Nanobody recognition of a charged helical surface on a DUF7674 family protein

The site on this target, a DUF7674 family protein from Chitinophagaceae, is largely helical and mixes acidic and basic side chains with a few nonpolar ones. A binder must cover the nonpolar surface while leaving the neighboring charges either paired or in water.

Target sequence, possibly a single domain: MLNQYEVPALIADEFPEIREPLAKLSNNGNITKVVEVFARYTEENVHDHNLHIVEKCMKLADRIYVKGNEIVKNAIENVFIFSFSTMRHLCNRVEWRIIQARIPVTLYSTYIKQVNHSED

Starting binder, a 125-residue nanobody: QVQLVESGGGSVQAGGSLRLSCAASGTTSRIDGLGWFRQAPGKEREGVAALSIFLGITYYADSVKGRFTVSLDNAKNTVYLQMNSLKPEDTALYYCAAAGFFLKLGLSPERYDYWGQGTQVTVSA

The two are predicted to dock like this:
Amino acid sequence: MLNQYEVPALIADEFPEIREPLAKLSNNGNITKVVEVFARYTEENVHDHNLHIVEKCMKLADRIYVKGNEIVKNAIENVFIFSFSTMRHLCNRVEWRIIQARIPVTLYSTYIKQVNHSED
Amino acid sequence: QVQLVESGGGSVQAGGSLRLSCAASGTTSRIDGLGWFRQAPGKEREGVAALSIFLGITYYADSVKGRFTVSLDNAKNTVYLQMNSLKPEDTALYYCAAAGFFLKLGLSPERYDYWGQGTQVTVSA
Repeated sequence: MLNQYEVPALIADEFPEIREPLAKLSNNGNITKVVEVFARYTEENVHDHNLHIVEKCMKLADRIYVKGNEIVKNAIENVFIFSFSTMRHLCNRVEWRIIQARIPVTLYSTYIKQVNHSED
Repeated sequence: QVQLVESGGGSVQAGGSLRLSCAASGTTSRIDGLGWFRQAPGKEREGVAALSIFLGITYYADSVKGRFTVSLDNAKNTVYLQMNSLKPEDTALYYCAAAGFFLKLGLSPERYDYWGQGTQVTVSA
């Protein structure tokens, strides 16, 4: 299982342009803040229309979610998947449908549960 | 739409200090980064100092480290640039800028979405 100390390097190796902010966080073991940086990076790429990069972000987030320990899984659920609502507002309907088609089923099913639960 | 209004520019002798202010107004759209840029006559616009609101991280050009300090007053939506130990080479038109997305940039002007009109800083020998 991936623990919270292994995640920053995985993200930084895939996305070197956020290595510096991730390095400043890695010594704390603050997985919530690490995943916040990753989610914000994904949002930036949605806004910038970098859909190839967004797909890479979704695949890495899925790998981290599936292989992560409980702390890591909770951070992906509560921060990364939760940010899909923000991502939807950062692009038009056509772009959102393209992004949706690229979200791994495990992440998307969790997102739909979150949306349906918050209707209350 | 964000509007940025700079103030605090002026003339000062070398070794002096100035404090620039930049008031942000308009939409409350997402703003993750605030920065100060400068342009001297005949030169490219360059980044001076920037602040990531999300990360709480500041960035400084090497030429101003230890002399300039960027700070933010959230209550007033105002970013400041405290400039100490000013040199004639600091003479430039200083611009405030804001970015909706900041993680990839620091001091790269092409990533800033909103710009002020600038305030002149002149440092005499």

Numbering is sequential along each chain and follows no antibody scheme. Every structure here is computed, and every statement about binding is inferred from those models without measurement.

Initially, the binder's CDR1 loop forms salt bridges from Arg30 and Asp32 to target Glu43 and Arg40, respectively. CDR2 rests against target Pro21, Lys24, Glu36 and Arg40, while CDR3 covers Val37, Tyr41 and Glu44 and pairs with Asp48. Mutations are always in the binder, and each candidate is compared with the baseline, the best design up to that point.

1. Adding Phe54Arg in CDR2 and Gly100Arg in CDR3 should make binding tighter. Arg54 still lies against target Arg40, now with like charges close together, and gives up the phenyl ring's contact with Glu36. Arg100 only grazes target Leu90. Binder Leu55 gains target Glu36 and Leu103 gains Pro21, but both CDR1 salt bridges disappear. The added packing may compensate, though neither arginine makes an obviously favorable contact. Both enter the baseline.

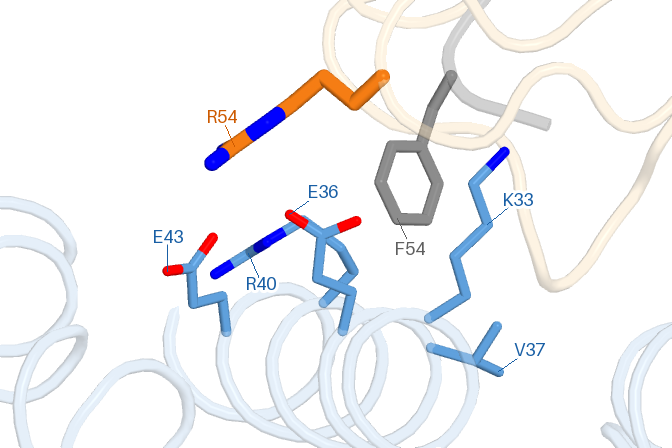
Phe54Arg near target Glu36 and Arg40, with the old side chain gray, the new one orange and target residues blue. Only one of the repeated predictions is pictured each time, with dashes for its possible hydrogen bonds; the discussion ignores those that don't recur across predictions.

2. The predicted affinity of the Arg54Leu, Leu103Tyr variant comes out behind the baseline. Leu103 had touched target Ile18, Pro21, Val37, Arg40 and Tyr41, a mostly nonpolar patch. Tyrosine keeps only Ile18 and Tyr41 and reaches Glu17, and the binder shifts. Leu54 packs against target Glu36, Val37 and Arg40 and makes a backbone hydrogen bond to Lys33. The phenol ring may be too bulky for the patch, although either mutation could drive the shift.

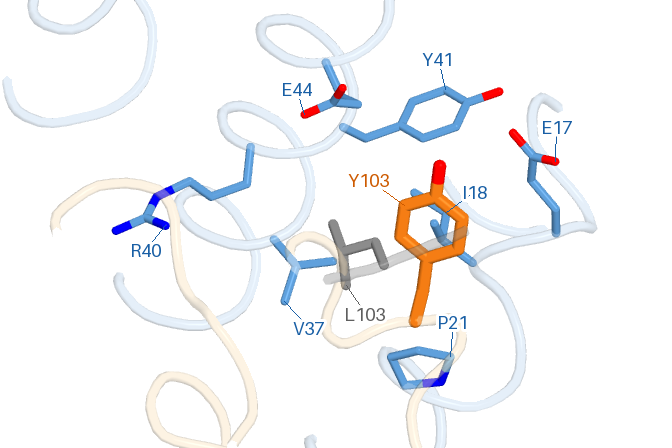
Leu103Tyr among target Glu17, Ile18, Val37 and Tyr41.

3. Introduced into the baseline, Leu55Phe and Leu103Ala produce a predicted loss in binding. Phe55 in CDR2 meets target Glu36 and Val37, just as leucine did. Ala103 gains a backbone hydrogen bond to target Glu44, but of the patch it retains only Tyr41. Binder Lys104 also loses its hydrogen bond to target Asn45. A methyl group probably covers too little nonpolar surface.

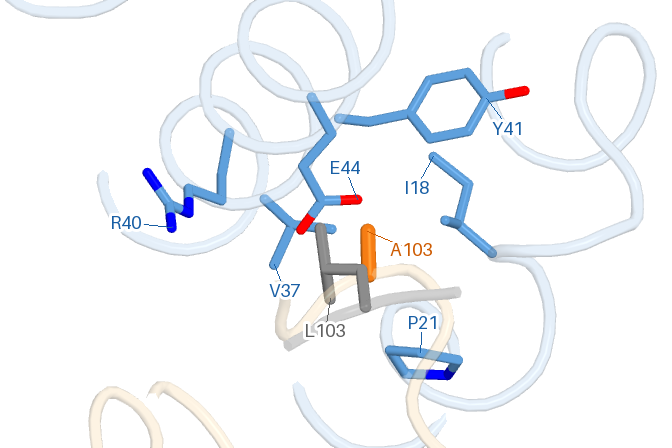
Leu103Ala beside target Val37, Tyr41 and Glu44.

4. Adding Leu55Ser and Leu103Phe should make binding much weaker. The model cannot place this candidate reliably, so its contacts are unknown. Serine removes the hydrocarbon that covered target Glu36 and Val37, while phenylalanine puts a rigid ring where leucine met the patch. Either could be responsible.

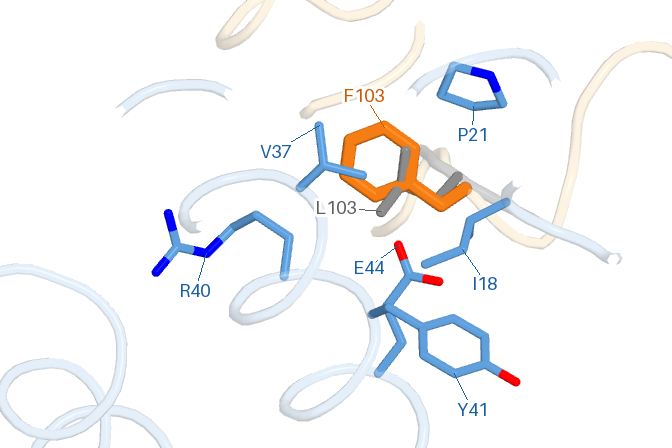
Leu103Phe with target Ile18, Val37 and Tyr41.

5. The computed affinity of the Tyr59Arg, Leu103Ile variant comes out ahead. In CDR2, Arg59 replaces ring packing against target Glu20 with a salt bridge. Ile103 keeps target Ile18, Val37, Arg40 and Tyr41, and trades Pro21 for packing and a backbone hydrogen bond at Glu44. Isoleucine has leucine's volume but branches nearer the backbone, which may seat the loop better. The two contributions cannot be separated, and both mutations are carried forward.

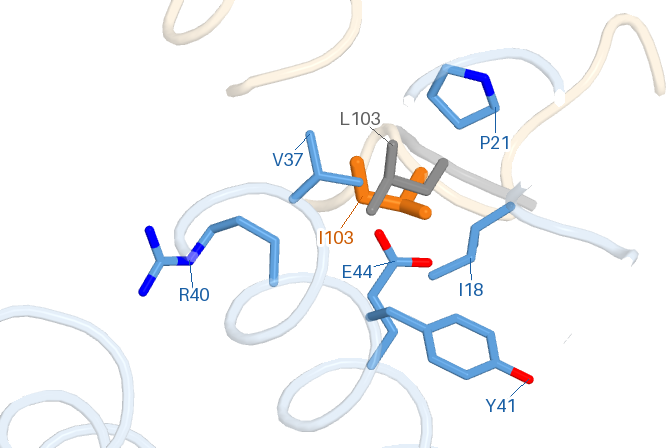
Leu103Ile among target Ile18, Val37, Tyr41 and Glu44.

6. Introduced together, the reversions Arg54Phe and Arg59Tyr produce a large predicted loss. Phe54 leaves target Arg40 for Glu36 and Val37, which binder Leu55 no longer touches. Tyr59 makes no lasting contact in place of the Glu20 salt bridge, and binder Thr58 loses its backbone hydrogen bond to target Lys24. The CDR1 salt bridges return, but apparently cannot offset a less well seated CDR2.

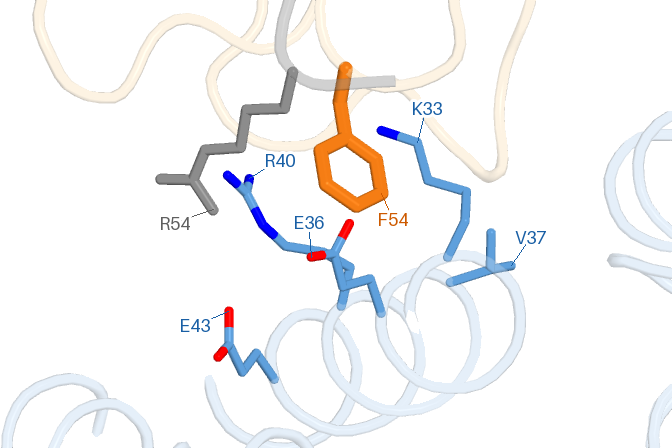
Arg54Phe beside target Glu36, Val37 and Arg40.

7. Adding Arg54Phe, Ile103Leu and Leu105Ser should make binding weaker. Phe54 packs on target Arg40 without the charge repulsion, and Leu103 reproduces the isoleucine's contacts. In CDR3, Ser105 just brushes target Glu44, where leucine had no steady partner. Binder Phe101 even gains target Glu43 and Leu90, so the contacts do not explain the loss.

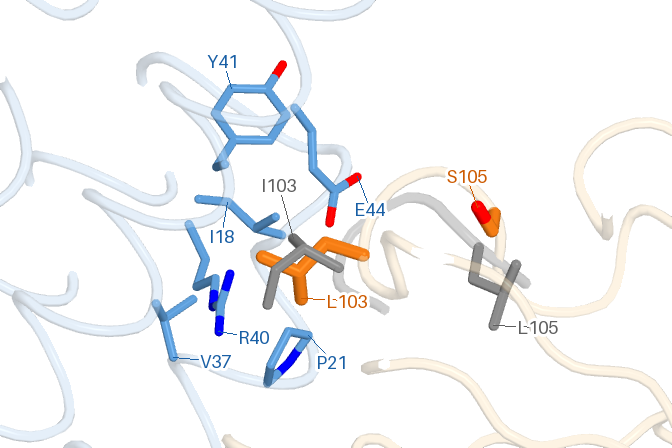
Ile103Leu and Leu105Ser near target Tyr41 and Glu44.

8. The modelled affinity of the Ile53Thr, Arg54Phe, Gly106Pro variant comes out far behind. Position 53 in CDR2 has no steady target contact with either residue, and Pro106 in CDR3 scarcely reaches target Glu44. The binder shifts, and Phe54 spreads from target Arg40 across Lys33, Glu36 and Val37. As in candidate 6, binder Leu55 loses Glu36 and Val37 and Thr58 loses its bond to Lys24, again suggesting that the placement of CDR2 matters.

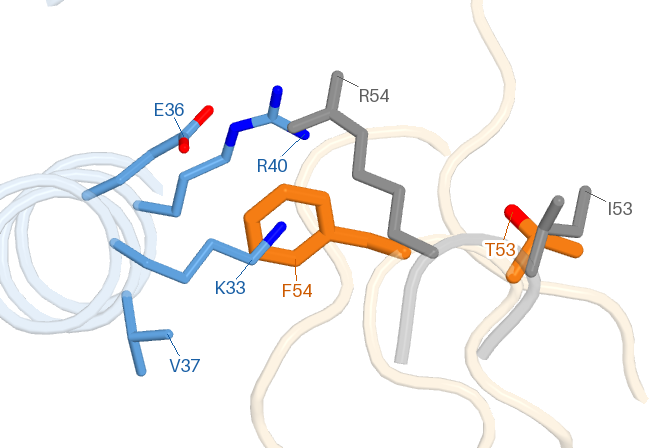
Arg54Phe and Ile53Thr near target Lys33, Glu36, Val37 and Arg40, with the old binder laid onto the new pose.

9. Introduced into CDR2, Leu55Asn and Ile57Gln produce a large predicted loss in binding. No dependable pose emerges. In the baseline, Leu55 covers target Glu36 and Val37, and Ile57 covers Pro21, Lys24 and Leu25. Amides are costly to strip of water and are probably poor substitutes against these hydrocarbon surfaces, which include the stems of charged side chains.

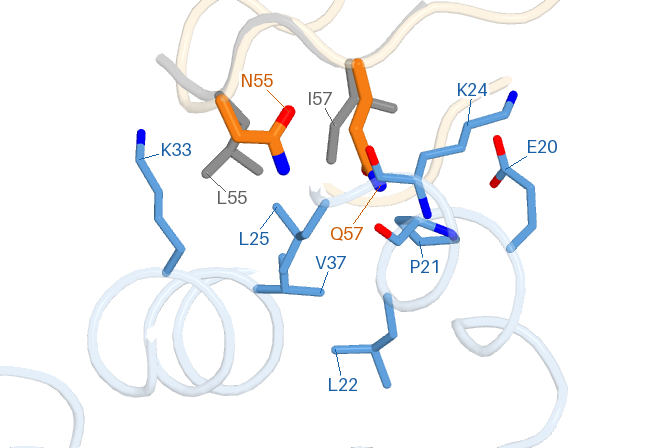
Ile57Gln and Leu55Asn near target Pro21, Lys24, Leu25 and Val37, with the variant laid onto the earlier pose.

10. Adding Ile103Leu and Leu105Ser should make binding weaker. Leu103 keeps the backbone hydrogen bond to target Glu44 but no longer packs against it, and Ser105 again makes only glancing contact there. Binder Leu55 gains target Arg40, while Arg59 loses its salt bridge to Glu20. This is candidate 7 without Arg54Phe, so the CDR3 pair is unfavorable with either residue at 54, though which member is responsible remains open.

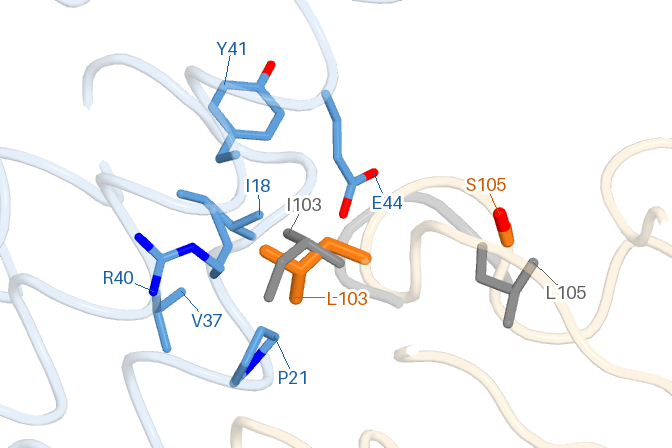
Ile103Leu and Leu105Ser with target Val37, Tyr41 and Glu44.

11. The predicted affinity of the Arg54Phe, Arg59Tyr, Gly106Pro variant comes out ahead. Phe54 packs on target Arg40, Tyr59 packs on Glu20 in place of the salt bridge, and both CDR1 salt bridges return, although Ile103 loses its packing on Arg40 and Glu44. The only difference from candidate 6 is Pro106, which makes no steady target contact. Proline restricts a backbone that glycine leaves flexible, so it may hold CDR3 in a useful shape. Its value seems to depend on context, since it does not rescue candidate 8, which has Thr53 and Arg59. All three mutations join the baseline.

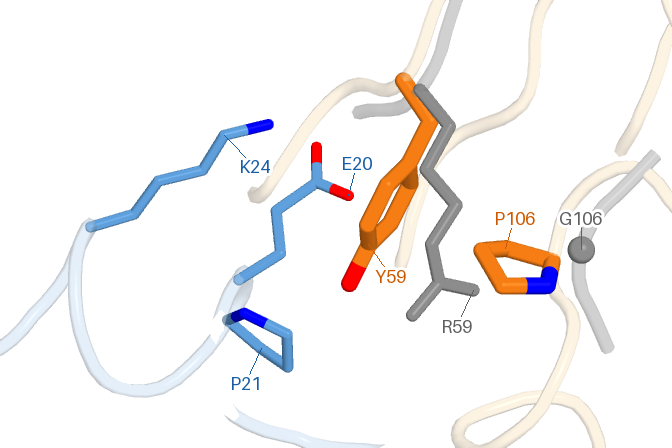
Arg59Tyr and Gly106Pro, shown with target Glu20, Pro21 and Lys24.

12. Introduced into this baseline, Phe54Arg and Ile57Thr produce a predicted loss. Arg54 brings its charge near target Arg40 without packing on it, and binder Asp32 loses its salt bridge to that residue. The smaller, more polar Thr57 keeps target Lys24 but releases Pro21 and Leu25. Both changes plausibly cost something, but Arg54 also appears in the improved candidate 1, so repulsion alone is an uncertain explanation.

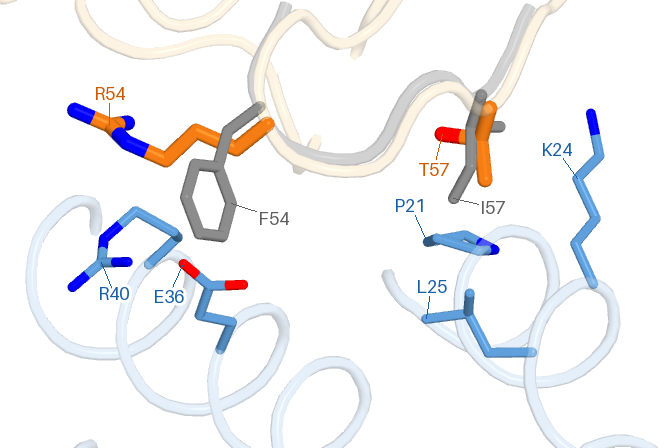
Ile57Thr and Phe54Arg near target Pro21, Lys24, Leu25 and Arg40.

13. Adding Ile57Leu and Ile103Leu should make binding much weaker. Leu57 keeps target Pro21 and Lys24 but misses Leu25, and Leu103 exchanges Pro21 for Arg40. Binder Phe102 loses a backbone hydrogen bond to target Glu44, and Leu55 loses Glu36. Both mutations merely move a methyl branch, so side-chain shape appears to matter, although the contact changes look modest for so large an effect.

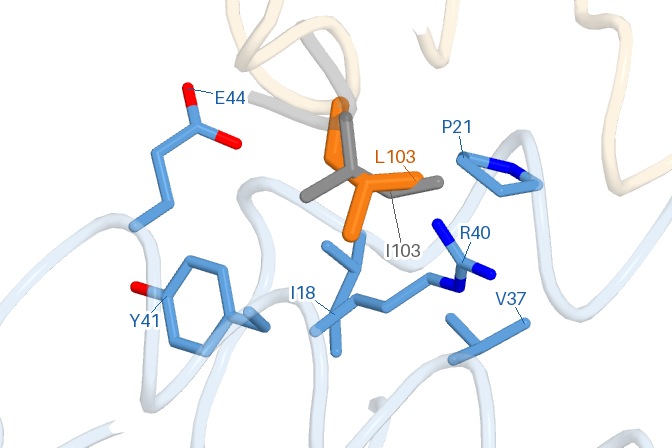
Ile103Leu among target Pro21, Val37, Arg40 and Tyr41.

14. The computed affinity of the Arg30Ser, Ile103Leu variant comes out about even. Ser30 gives up both the salt bridge to target Glu43 and the repulsive approach to Arg40, which may roughly cancel. Leu103 keeps its backbone hydrogen bond to target Glu44 but packs only on Arg40. Binder Phe101 gains target Glu43 and Lys104 gains Glu17, yet it is unclear why losing the nonpolar patch costs so little. The baseline stands.

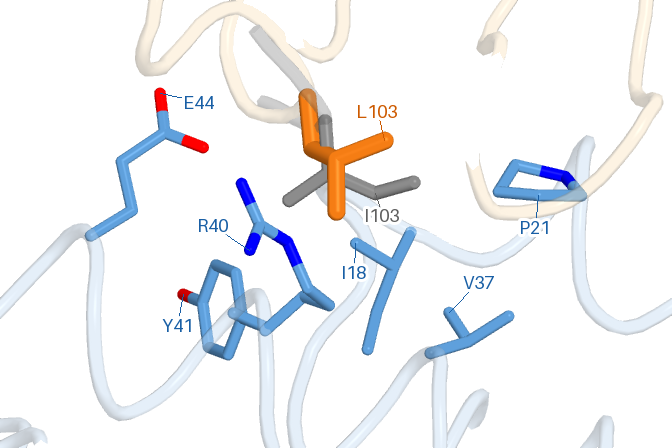
Ile103Leu beside target Arg40, Tyr41 and Glu44.

15. Introduced into the baseline, Leu34Met, Gly56Asp and Ile103Leu produce a predicted loss. Neither position 34 in CDR1 nor 56 in CDR2 steadily touches the target, before or after. Leu103 again trades target Pro21 for Arg40, and binder Phe102 loses its bond to Glu44. Leu55 loses target Lys33 and Glu36, perhaps because replacing the adjacent glycine alters the loop, though no mutation is isolated.

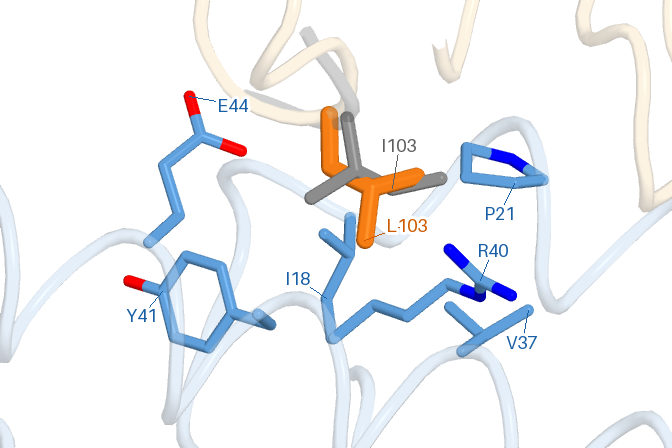
Ile103Leu with target Ile18, Pro21, Val37 and Arg40.

The best design is candidate 11, which differs from the start by Gly100Arg, Leu103Ile and Gly106Pro. It is predicted to bind far better than the starting nanobody, with moderate confidence in the modelled interface.

Final sequence: QVQLVESGGGSVQAGGSLRLSCAASGTTSRIDGLGWFRQAPGKEREGVAALSIFLGITYYADSVKGRFTVSLDNAKNTVYLQMNSLKPEDTALYYCAAARFFIKLPLSPERYDYWGQGTQVTVSA

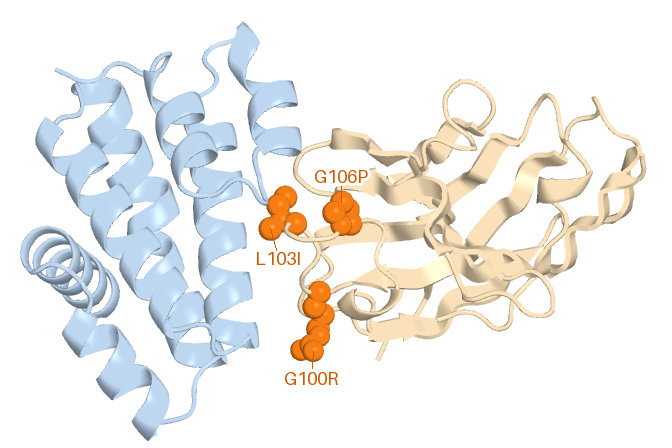
The whole final complex, with the target pale blue, the binder pale orange and side chains that differ from the start as orange spheres.

For this target, the predictions favor branched aliphatic side chains at three binder positions: isoleucine at 103 against target Ile18, Pro21, Val37 and Tyr41, isoleucine at 57 against Pro21, Lys24 and Leu25, and leucine at 55 against Lys33, Glu36 and Val37. Proline at 106 is favored alongside Phe54 and Tyr59, which lie on target Arg40 and Glu20.

Polar contacts surround this packing. Binder Asp32 pairs with target Arg40, Lys104 and Arg111 pair with Asp48, and backbone hydrogen bonds link Thr58 to Lys24 and residues 102 to 104 to Glu44. These are features of the model whose individual worth is untested.

The predictions disfavor aromatic rings or alanine at 103, polar residues at 55 or 57, and changes that draw Leu55 away from target Glu36 and Val37. Even leucine in place of either isoleucine gives no improved candidate. Because every candidate combines mutations, these preferences are best read as trends.